# Nanobody design against an actinomycete recombinase domain

The target was a resolvase/invertase-type recombinase catalytic domain-containing protein from Actinomycetes.

Target sequence: MSRLYLDEHKARGYIVVATEVADADVTSVRRDVMSLRMKGQSRIHFTKESDRRRRVILSELIRTGVRSHVYVSSAKHDEVARDECLSALIGDVSRLGVTHIVLERDDSIVKFDRRILFREIAAQGLGPSAIQYSHERSRDEPLLWISDAIAWSYGRGGEWRDRIDPLCTSIKVVP

Starting nanobody, numbered sequentially rather than by an antibody scheme: DVQLVESGGGLVQPGGSLRLSCAASESLLNFHNMAWYRQGPGEQRELVAVISLRLNTYYADSVKGRFTISRDNAKNMVYLLMSNLRPEDTAVYYCNRGNIPPWGQGTQVTVSS

Here is the predicted structure of the unmutated complex.
């Protein structure tokens, strides 16, 4: 069984990244990700890192063996784009063996996220407790930093898109 | 159905070469990154190399410059060319789509004089 850790990025489109971590690996991967912080740094904020640090971080993330799923929407309005990305994600979830979805918490969108997730889980014919979901602050869940790094890298393109390819098991343009 | 059949292992002297093959179902190769892992006696399985659908590669530091991963989607094959083999490369080698069951039986590589 596994868990998904979601974050988004707005660049050339709306990008949602869901990083899959097996339950057995959660503790070790979290430790590995936390070890990548610089001295005095409480969290990794990939947008604020130097390119040299970004390259090191991405190489180490590949070594952890985690798998990421990327959903991209070109919808003009963020709520529409996010709905499309989350809907496609839930359409894939039964195939992935996922039981938990952890989203980065933004208080302005928590209710929106919950409504979409509830709707789509039900649409898959799943029971109300088949997949649990929660919103966590980035500083409280280091595994969200993985999805942050991948979303930024995808949106940036070029070298960065190439570097994350070994991590990305699927990339879908939605709807 | 997902099927993975590794082959090409054997006994080889230090400094030698081997080419491992992985016959994988068409659905794996057309839709997934592919990787080689290895597991030595009493050790945890470790990632050796990855090749993406776009042919971008990753290698563990211990094998970089000596091993080459490749894929031939038309033949449903993934390969690992191993050169300049060392005793510490001795392991059972597995191909996989990203540390996800099912696993094949693997192929034994033994580097010994």
């Amino acid at each position: 069984m596994s868990r998904l850790y979601l974050d988004e990025h707005k660049a050339r489109g709306y990008i949602v990244v869901a990083t899959e971590v097996a339950d057995a690996d959660v503790t070790s991967v979290r430790r590995d990700v936390m070890s990548l912080r610089m001295k005095g740094q409480s969290r990794i904020h990939f947008t604020k890192e130097s390119d040299r640090r970004r390259r090191v971080i991405l190489s180490e993330l590949i070594r952890t063996g985690v798998r990421s799923h990327v959903y991209v929407s070109s919808a003009k309005h963020d709520e529409v784009a996010r709905d499309e990305c989350l809907s496609a994600l839930i359409g894939d979830v039964s195939r992935l063996g996922v039981t938990h979805i952890v989203l980065e918490r933004d208080d302005s969108i928590v209710k929106f996220d919950r409504r979409i997730l509830f709707r789509e889980i039900a649409a898959q014919g799943l029971g109300p407790s088949a997949i649990q979901y929660s919103h966590e602050r980035s500083r409280d869940e280091p595994l969200l930093w993985i999805s942050d790094a991948i979303a930024w890298s995808y949106g940036r393109g070029g070298e960065w898109r190439d570097r994350i390819d070994p991590l990305c098991t699927s990339i879908k343009v939605v709807p | 159905d997902v099927q993975l059949v590794e082959s090409g292992g054997g006994l080889v002297q230090p400094g030698g070469s081997l080419r491992l093959s992985c016959a994988a179902s068409e659905s794996l190769l057309n839709f997934h990154n592919m990787a080689w892992y290895r597991q030595g006696p009493g050790e945890q399985r470790e990632l050796v190399a990855v090749i993406s659908l776009r042919l971008n590669t990753y290698y563990a530091d211990s094998v970089k410059g000596r091993f080459t991963i490749s894929r031939d989607n038309a033949k449903n094959m993934v390969y690992l060319l191993m050169s300049n083999l060392r005793p510490e490369d001795t392991a059972v080698y597995y191909c996989n789509r990203g540390n996800i069951p099912p696993w094949g039986q693997g192929t034994q590589v033994t580097v010994s004089s």

All structures and changes in binding described here were predicted by computer, not measured at the bench.

## CDR2 and the target's helices

The first design made the change N56R in the binder's CDR2. Asn56 had rested against the target's Asp162 and Asp165 and hydrogen-bonded to the latter. With N56R in place, predicted binding fell, and the starting sequence remained the baseline. The model could not place the variant reliably. Arginine looks like a natural partner for aspartates, but it may have been too long for a spot where asparagine already reached them.

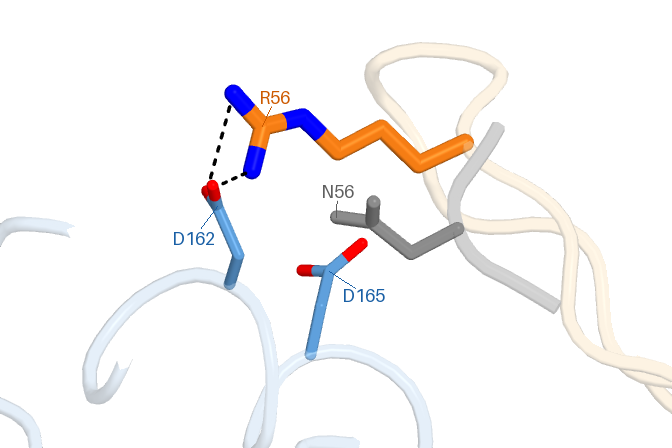
N56R beside the target's Asp162 and Asp165, with the old side chain in gray, the new one in orange and target residues in blue. Each close-up shows one of several predicted models, with close polar atoms joined by dashes; the text goes by what most predictions agree on, which may be fewer bonds.

Y58G removed a CDR2 side chain that lay across the target's Ile62, Arg63 and Pro166. Per the model, this probably lowered affinity, and it was dropped. No trustworthy docked arrangement emerged. The likely cost was the aromatic ring, which had covered a largely nonpolar patch that glycine would leave bare.

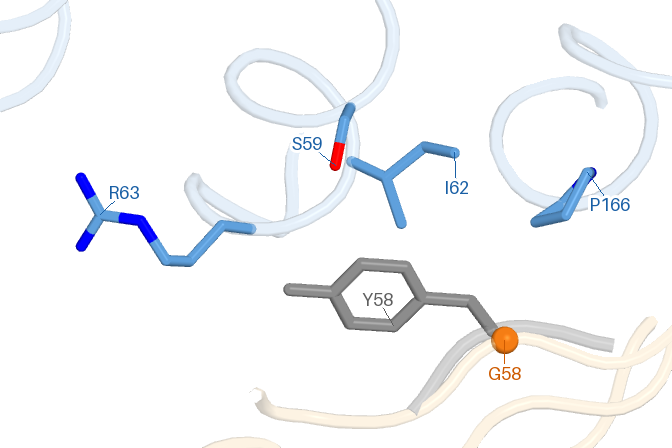
Y58G laid onto the earlier design's pose, with the target's Ser59, Ile62, Arg63 and Pro166.

## CDR3 and the strand at Arg67

Next came G98Q in CDR3, where Gly98 had offered only a backbone hydrogen bond to the target's Arg67. With G98Q, predicted binding improved greatly, and this became the baseline. Gln98 kept that bond, leaned against Arg67 and hydrogen-bonded to the backbone of the target's Pro166. It seemed to use space that glycine had left empty.

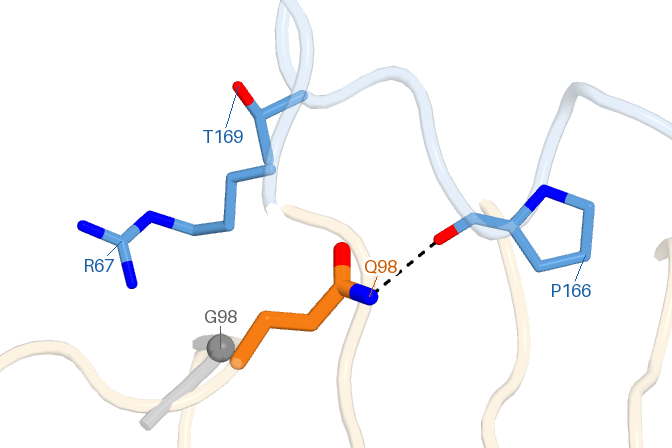
G98Q with the target's Arg67, Pro166 and Thr169.

## The helical face around Ile62 and Asp165

Y58W replaced the binder's Tyr58, which in this baseline touched the target's Ser59, Ile62, Arg63 and Pro166. Swapping in Y58W was predicted to make a much stronger binder, so it was carried forward alongside Gln98. Trp58 still covered Ile62, Arg63 and Pro166, and added hydrogen bonding to the side chain and backbone of Ser59. Indole offers both a broad nonpolar face and an NH donor, which probably suited a greasy patch with a polar rim.

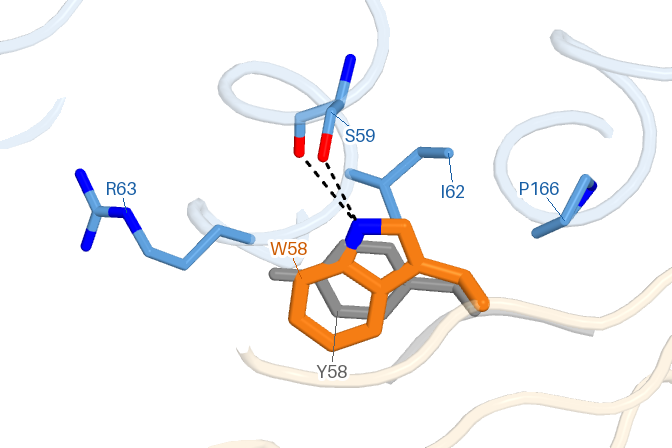
Y58W with the target's Ser59, Ile62, Arg63 and Pro166.

The following design tried R54Y in CDR2. Arg54 had formed salt bridges with the target's Asp162 and Asp165 and lain against Asp165, while sitting near the like-charged Arg161. If R54Y were adopted, the model indicated, the target would be held far more weakly, so Arg54 stayed. Tyr54 only grazed Asp165. A stiff, neutral ring was presumably a poor match for this acidic spot.

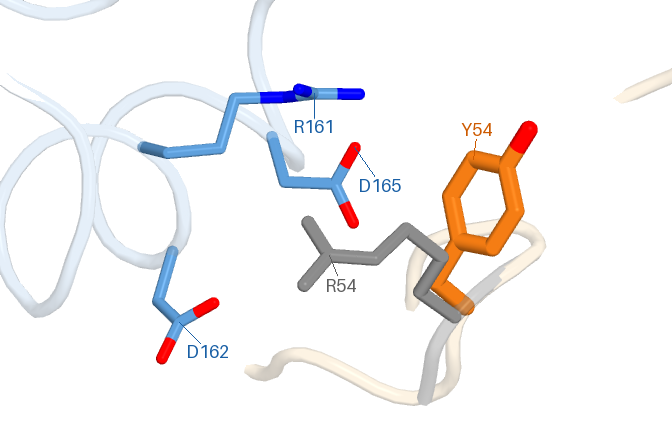
R54Y with the target's Arg161, Asp162 and Asp165.

## The loops around Gly65 and Leu167

Q98Y exchanged the binder's glutamine, which had engaged the target's Arg67 and the backbone of Pro166. With Q98Y in place, predicted binding rose, and the baseline now carried Trp58 and Tyr98. The tyrosine gave up glutamine's hydrogen bonds but made its own to the backbone of the target's Ile62 and Val66. It also nestled against Ile62, Gly65, Arg67 and Leu167. The gain probably came from a ring that filled this site while still satisfying backbone polar groups.

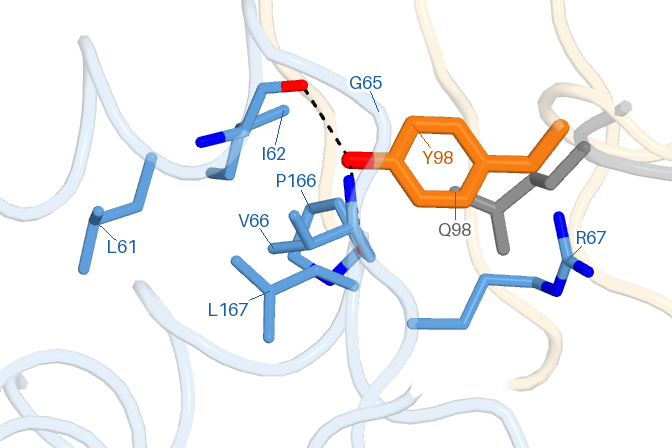
Q98Y with the target's Leu61, Ile62, Gly65, Val66, Arg67, Pro166 and Leu167.

## Side-chain chemistry at binder positions 58, 98 and 54

W58F changed the binder residue that hydrogen-bonded to the target's Ser59 and covered Ile62, Arg63 and Pro166. The model suggested that W58F probably reduced affinity, and Trp58 was retained. Phe58 touched the same residues but could not hydrogen-bond to Ser59. Elsewhere, the binder's Leu47 lost contact with the target's Arg63, and its Arg54 drew away from Arg161 and lost the Asp162 salt bridge. The missing donor and smaller ring may both have mattered.

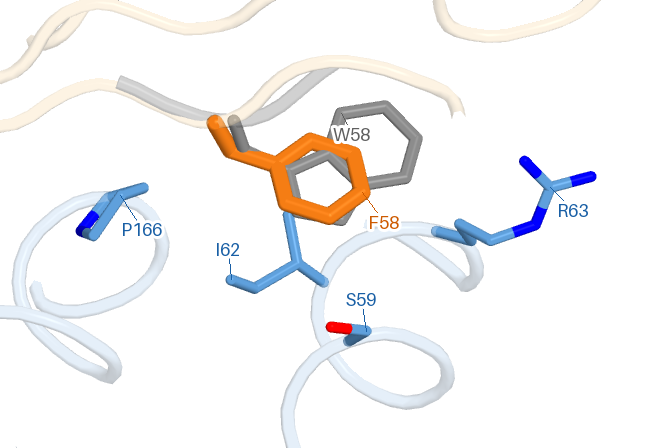
W58F with the target's Ser59, Ile62, Arg63 and Pro166.

Y98W enlarged the CDR3 ring that sat among the target's Ile62, Gly65, Arg67 and Leu167 and bonded to the backbone of Ile62 and Val66. With Y98W, modelled binding weakened sharply, and the change was discarded. Trp98 still touched Ile62, Gly65 and Arg67 and made a backbone hydrogen bond to Arg67, but it lost Leu167 and tyrosine's hydrogen bonds. The bulkier indole probably could not settle in the same way.

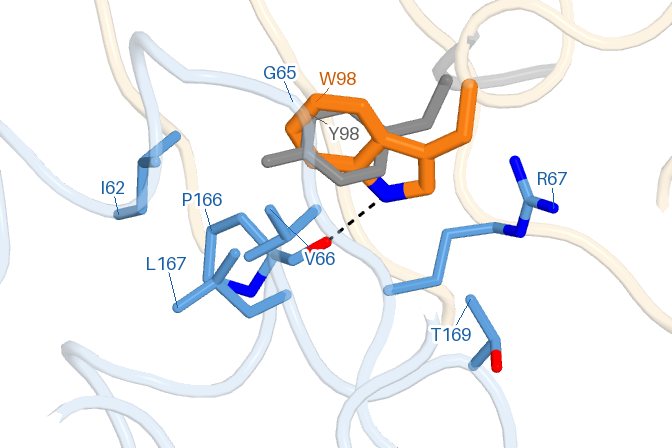
Y98W with the target's Ile62, Gly65, Val66, Arg67, Pro166, Leu167 and Thr169.

R54K put lysine in place of the binder arginine that paired with the target's Asp162 and Asp165. The swap was predicted to leave an about equally good binder, and the baseline kept Arg54. Lys54 made only glancing contact with Asp165, so the salt bridges themselves appeared dispensable. Tyrosine had been just as detached and fared much worse, which suggested that a flexible, positive side chain near the aspartates was what counted.

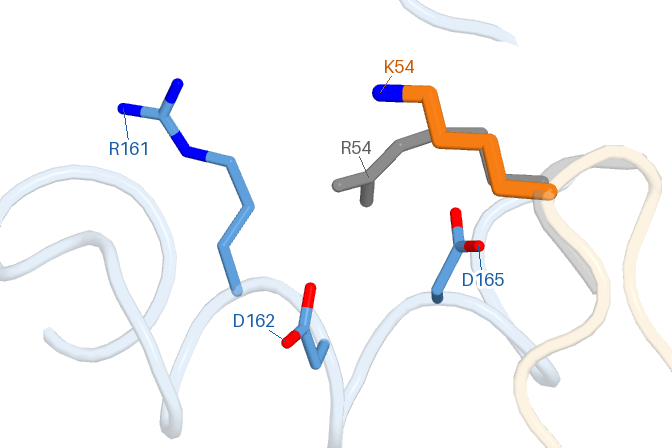
R54K with the target's Arg161, Asp162 and Asp165.

## CDR3 positions 99 and 100

N99R altered a binder residue whose only contact was a backbone hydrogen bond to the target's Arg67. With N99R adopted, the target was expected to be held much more weakly, so Asn99 stayed. Arg99 kept that bond, touched the target's Gly65 and formed a salt bridge with its Asp25. These added contacts did not explain the drop.

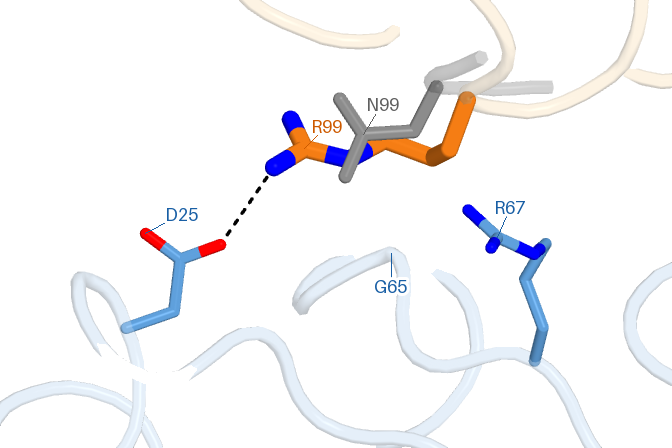
N99R with the target's Asp25, Gly65 and Arg67.

I100W replaced the binder's Ile100, which rested on the target's Arg67. With I100W in place, computed binding declined, and the baseline stood. Trp100 likewise touched only Arg67. The binder's Asn99 gained contact with the target's Gly65, while its Leu47 parted from the target's Arg63. The extra bulk may have nudged the nanobody without finding a new partner.

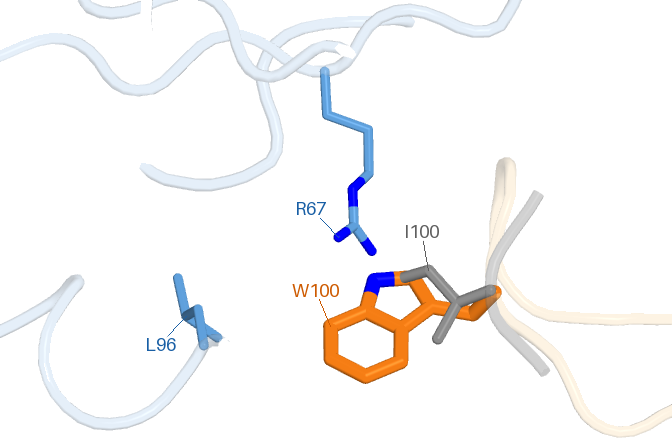
I100W with the target's Arg67 and Leu96.

N99L put a nonpolar side chain on the binder residue whose backbone bonded to the target's Arg67. According to the model, N99L probably cut affinity steeply, and it was not kept. Leu99 preserved the bond and touched Gly65 and Arg67. However, the binder's Tyr98 lost its packing against the target's Ile62 and Gly65, and Leu47 again left Arg63. The binder's Asp61 also came near the target's like-charged Glu60. Since arginine had also done badly here, asparagine may have been supporting the shape of CDR3.

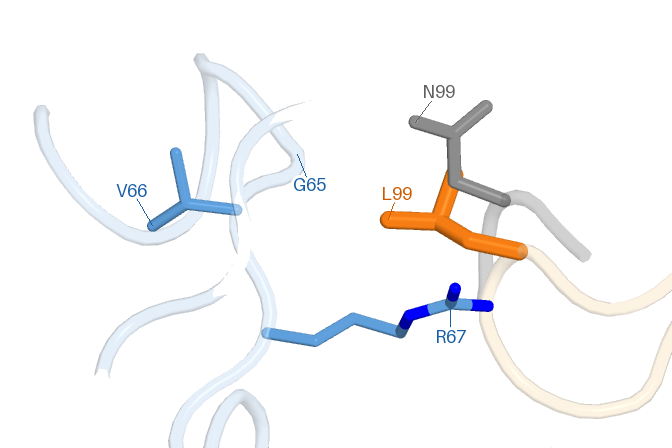
N99L with the target's Gly65, Val66 and Arg67.

## Around the target's Pro166

W58S substituted serine for the binder tryptophan spanning the target's Ser59, Ile62, Arg63 and Pro166. With W58S, predicted binding dropped heavily, so Trp58 remained. As with glycine, the model found no convincing way to dock the variant. Serine can hydrogen-bond, but it was probably too small to cover the patch.

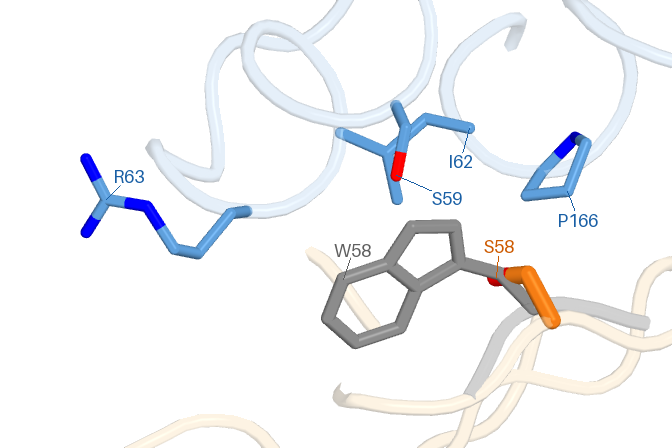
W58S laid onto the earlier design's pose, with the target's Ser59, Ile62, Arg63 and Pro166.

S52R changed a CDR2 serine that, in the baseline, sat against the target's Asp165 and hydrogen-bonded to it. Introducing S52R was predicted to give a far weaker binder, and it was set aside. The variant's placement was too uncertain to read contacts from. As at binder position 56, there may have been no room for arginine, however attractive the nearby charge.

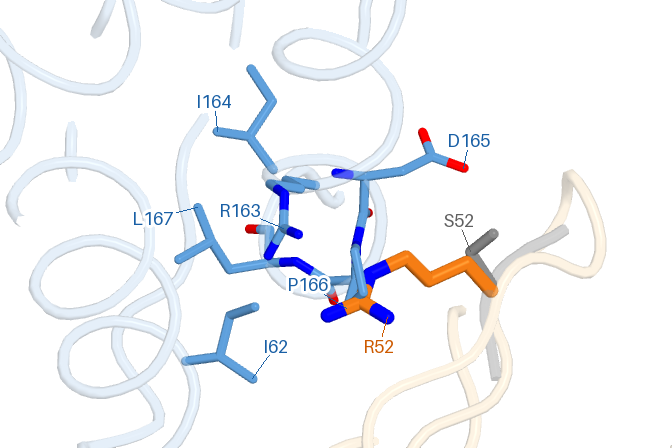
S52R laid onto the earlier design's pose, with the target's Ile62, Arg163, Ile164, Asp165, Pro166 and Leu167.

Y98R replaced the binder tyrosine that bonded to the backbone of the target's Ile62 and Val66 and packed among Ile62, Gly65, Arg67 and Leu167. Were Y98R adopted, the predicted hold on the target would be looser, so Tyr98 stayed. Arg98 hydrogen-bonded to Val66's backbone and, through its own backbone, to Arg67, but the ring's packing was gone. The binder's Asn99 also lost its bond to Arg67, and Leu47 its contact with Arg63. Hydrogen bonding alone apparently could not replace a well-fitted ring.

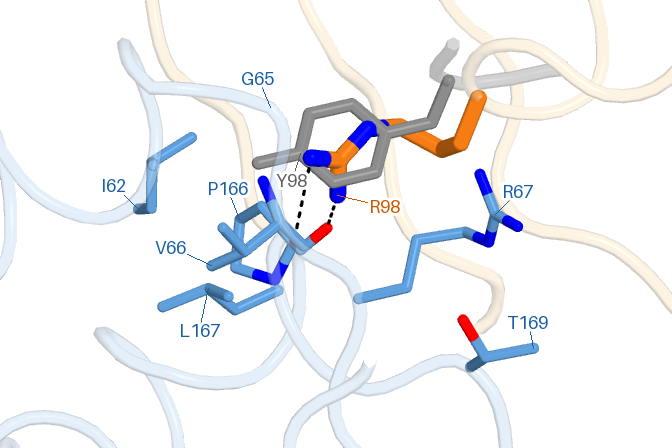
Y98R with the target's Ile62, Gly65, Val66, Arg67, Pro166, Leu167 and Thr169.

## What the target wants from a binder

The best design carried Y58W and G98Y, the latter reached by way of glutamine. It was predicted to bind far better than the starting nanobody, with a confidently modelled interface.

Final sequence: DVQLVESGGGLVQPGGSLRLSCAASESLLNFHNMAWYRQGPGEQRELVAVISLRLNTWYADSVKGRFTISRDNAKNMVYLLMSNLRPEDTAVYYCNRYNIPPWGQGTQVTVSS

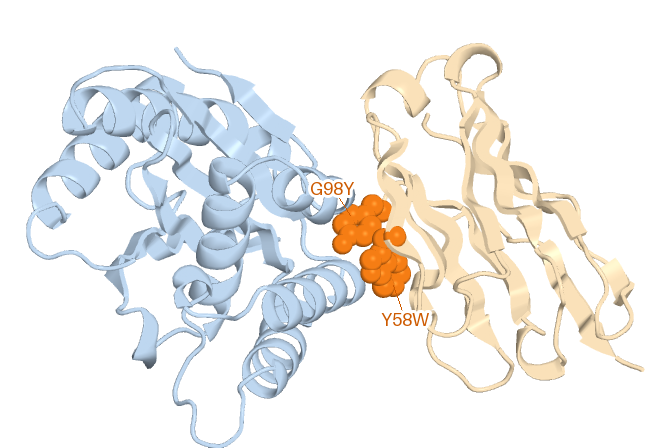
The whole final complex, with the target in pale blue, the binder in pale orange and the side chains that differ from the start as orange spheres.

The predictions favored aromatic anchors on the binder, each matched to its own site. Position 58 preferred tryptophan, covering the target's Ile62, Arg63 and Pro166 while hydrogen-bonding to Ser59. Position 98 preferred tyrosine, packing near the target's Gly65 and Leu167 and bonding to the backbone of Ile62 and Val66.

Facing the target's Asp162 and Asp165, the model favored the small polar Ser52 and Asn56, with either arginine or lysine at binder position 54. Along the target's Arg67, the binder's Asn99 and Ile100 beat the alternatives tried. The binder's Asn33, Leu47 and Val50 also contacted the target but were never varied.

The predictions argued against a small side chain at binder position 58, arginine at 52, 56, 98 or 99, tyrosine at 54, leucine at 99, and tryptophan at 98 or 100. A complementary charge or an extra contact was no guarantee of better predicted binding.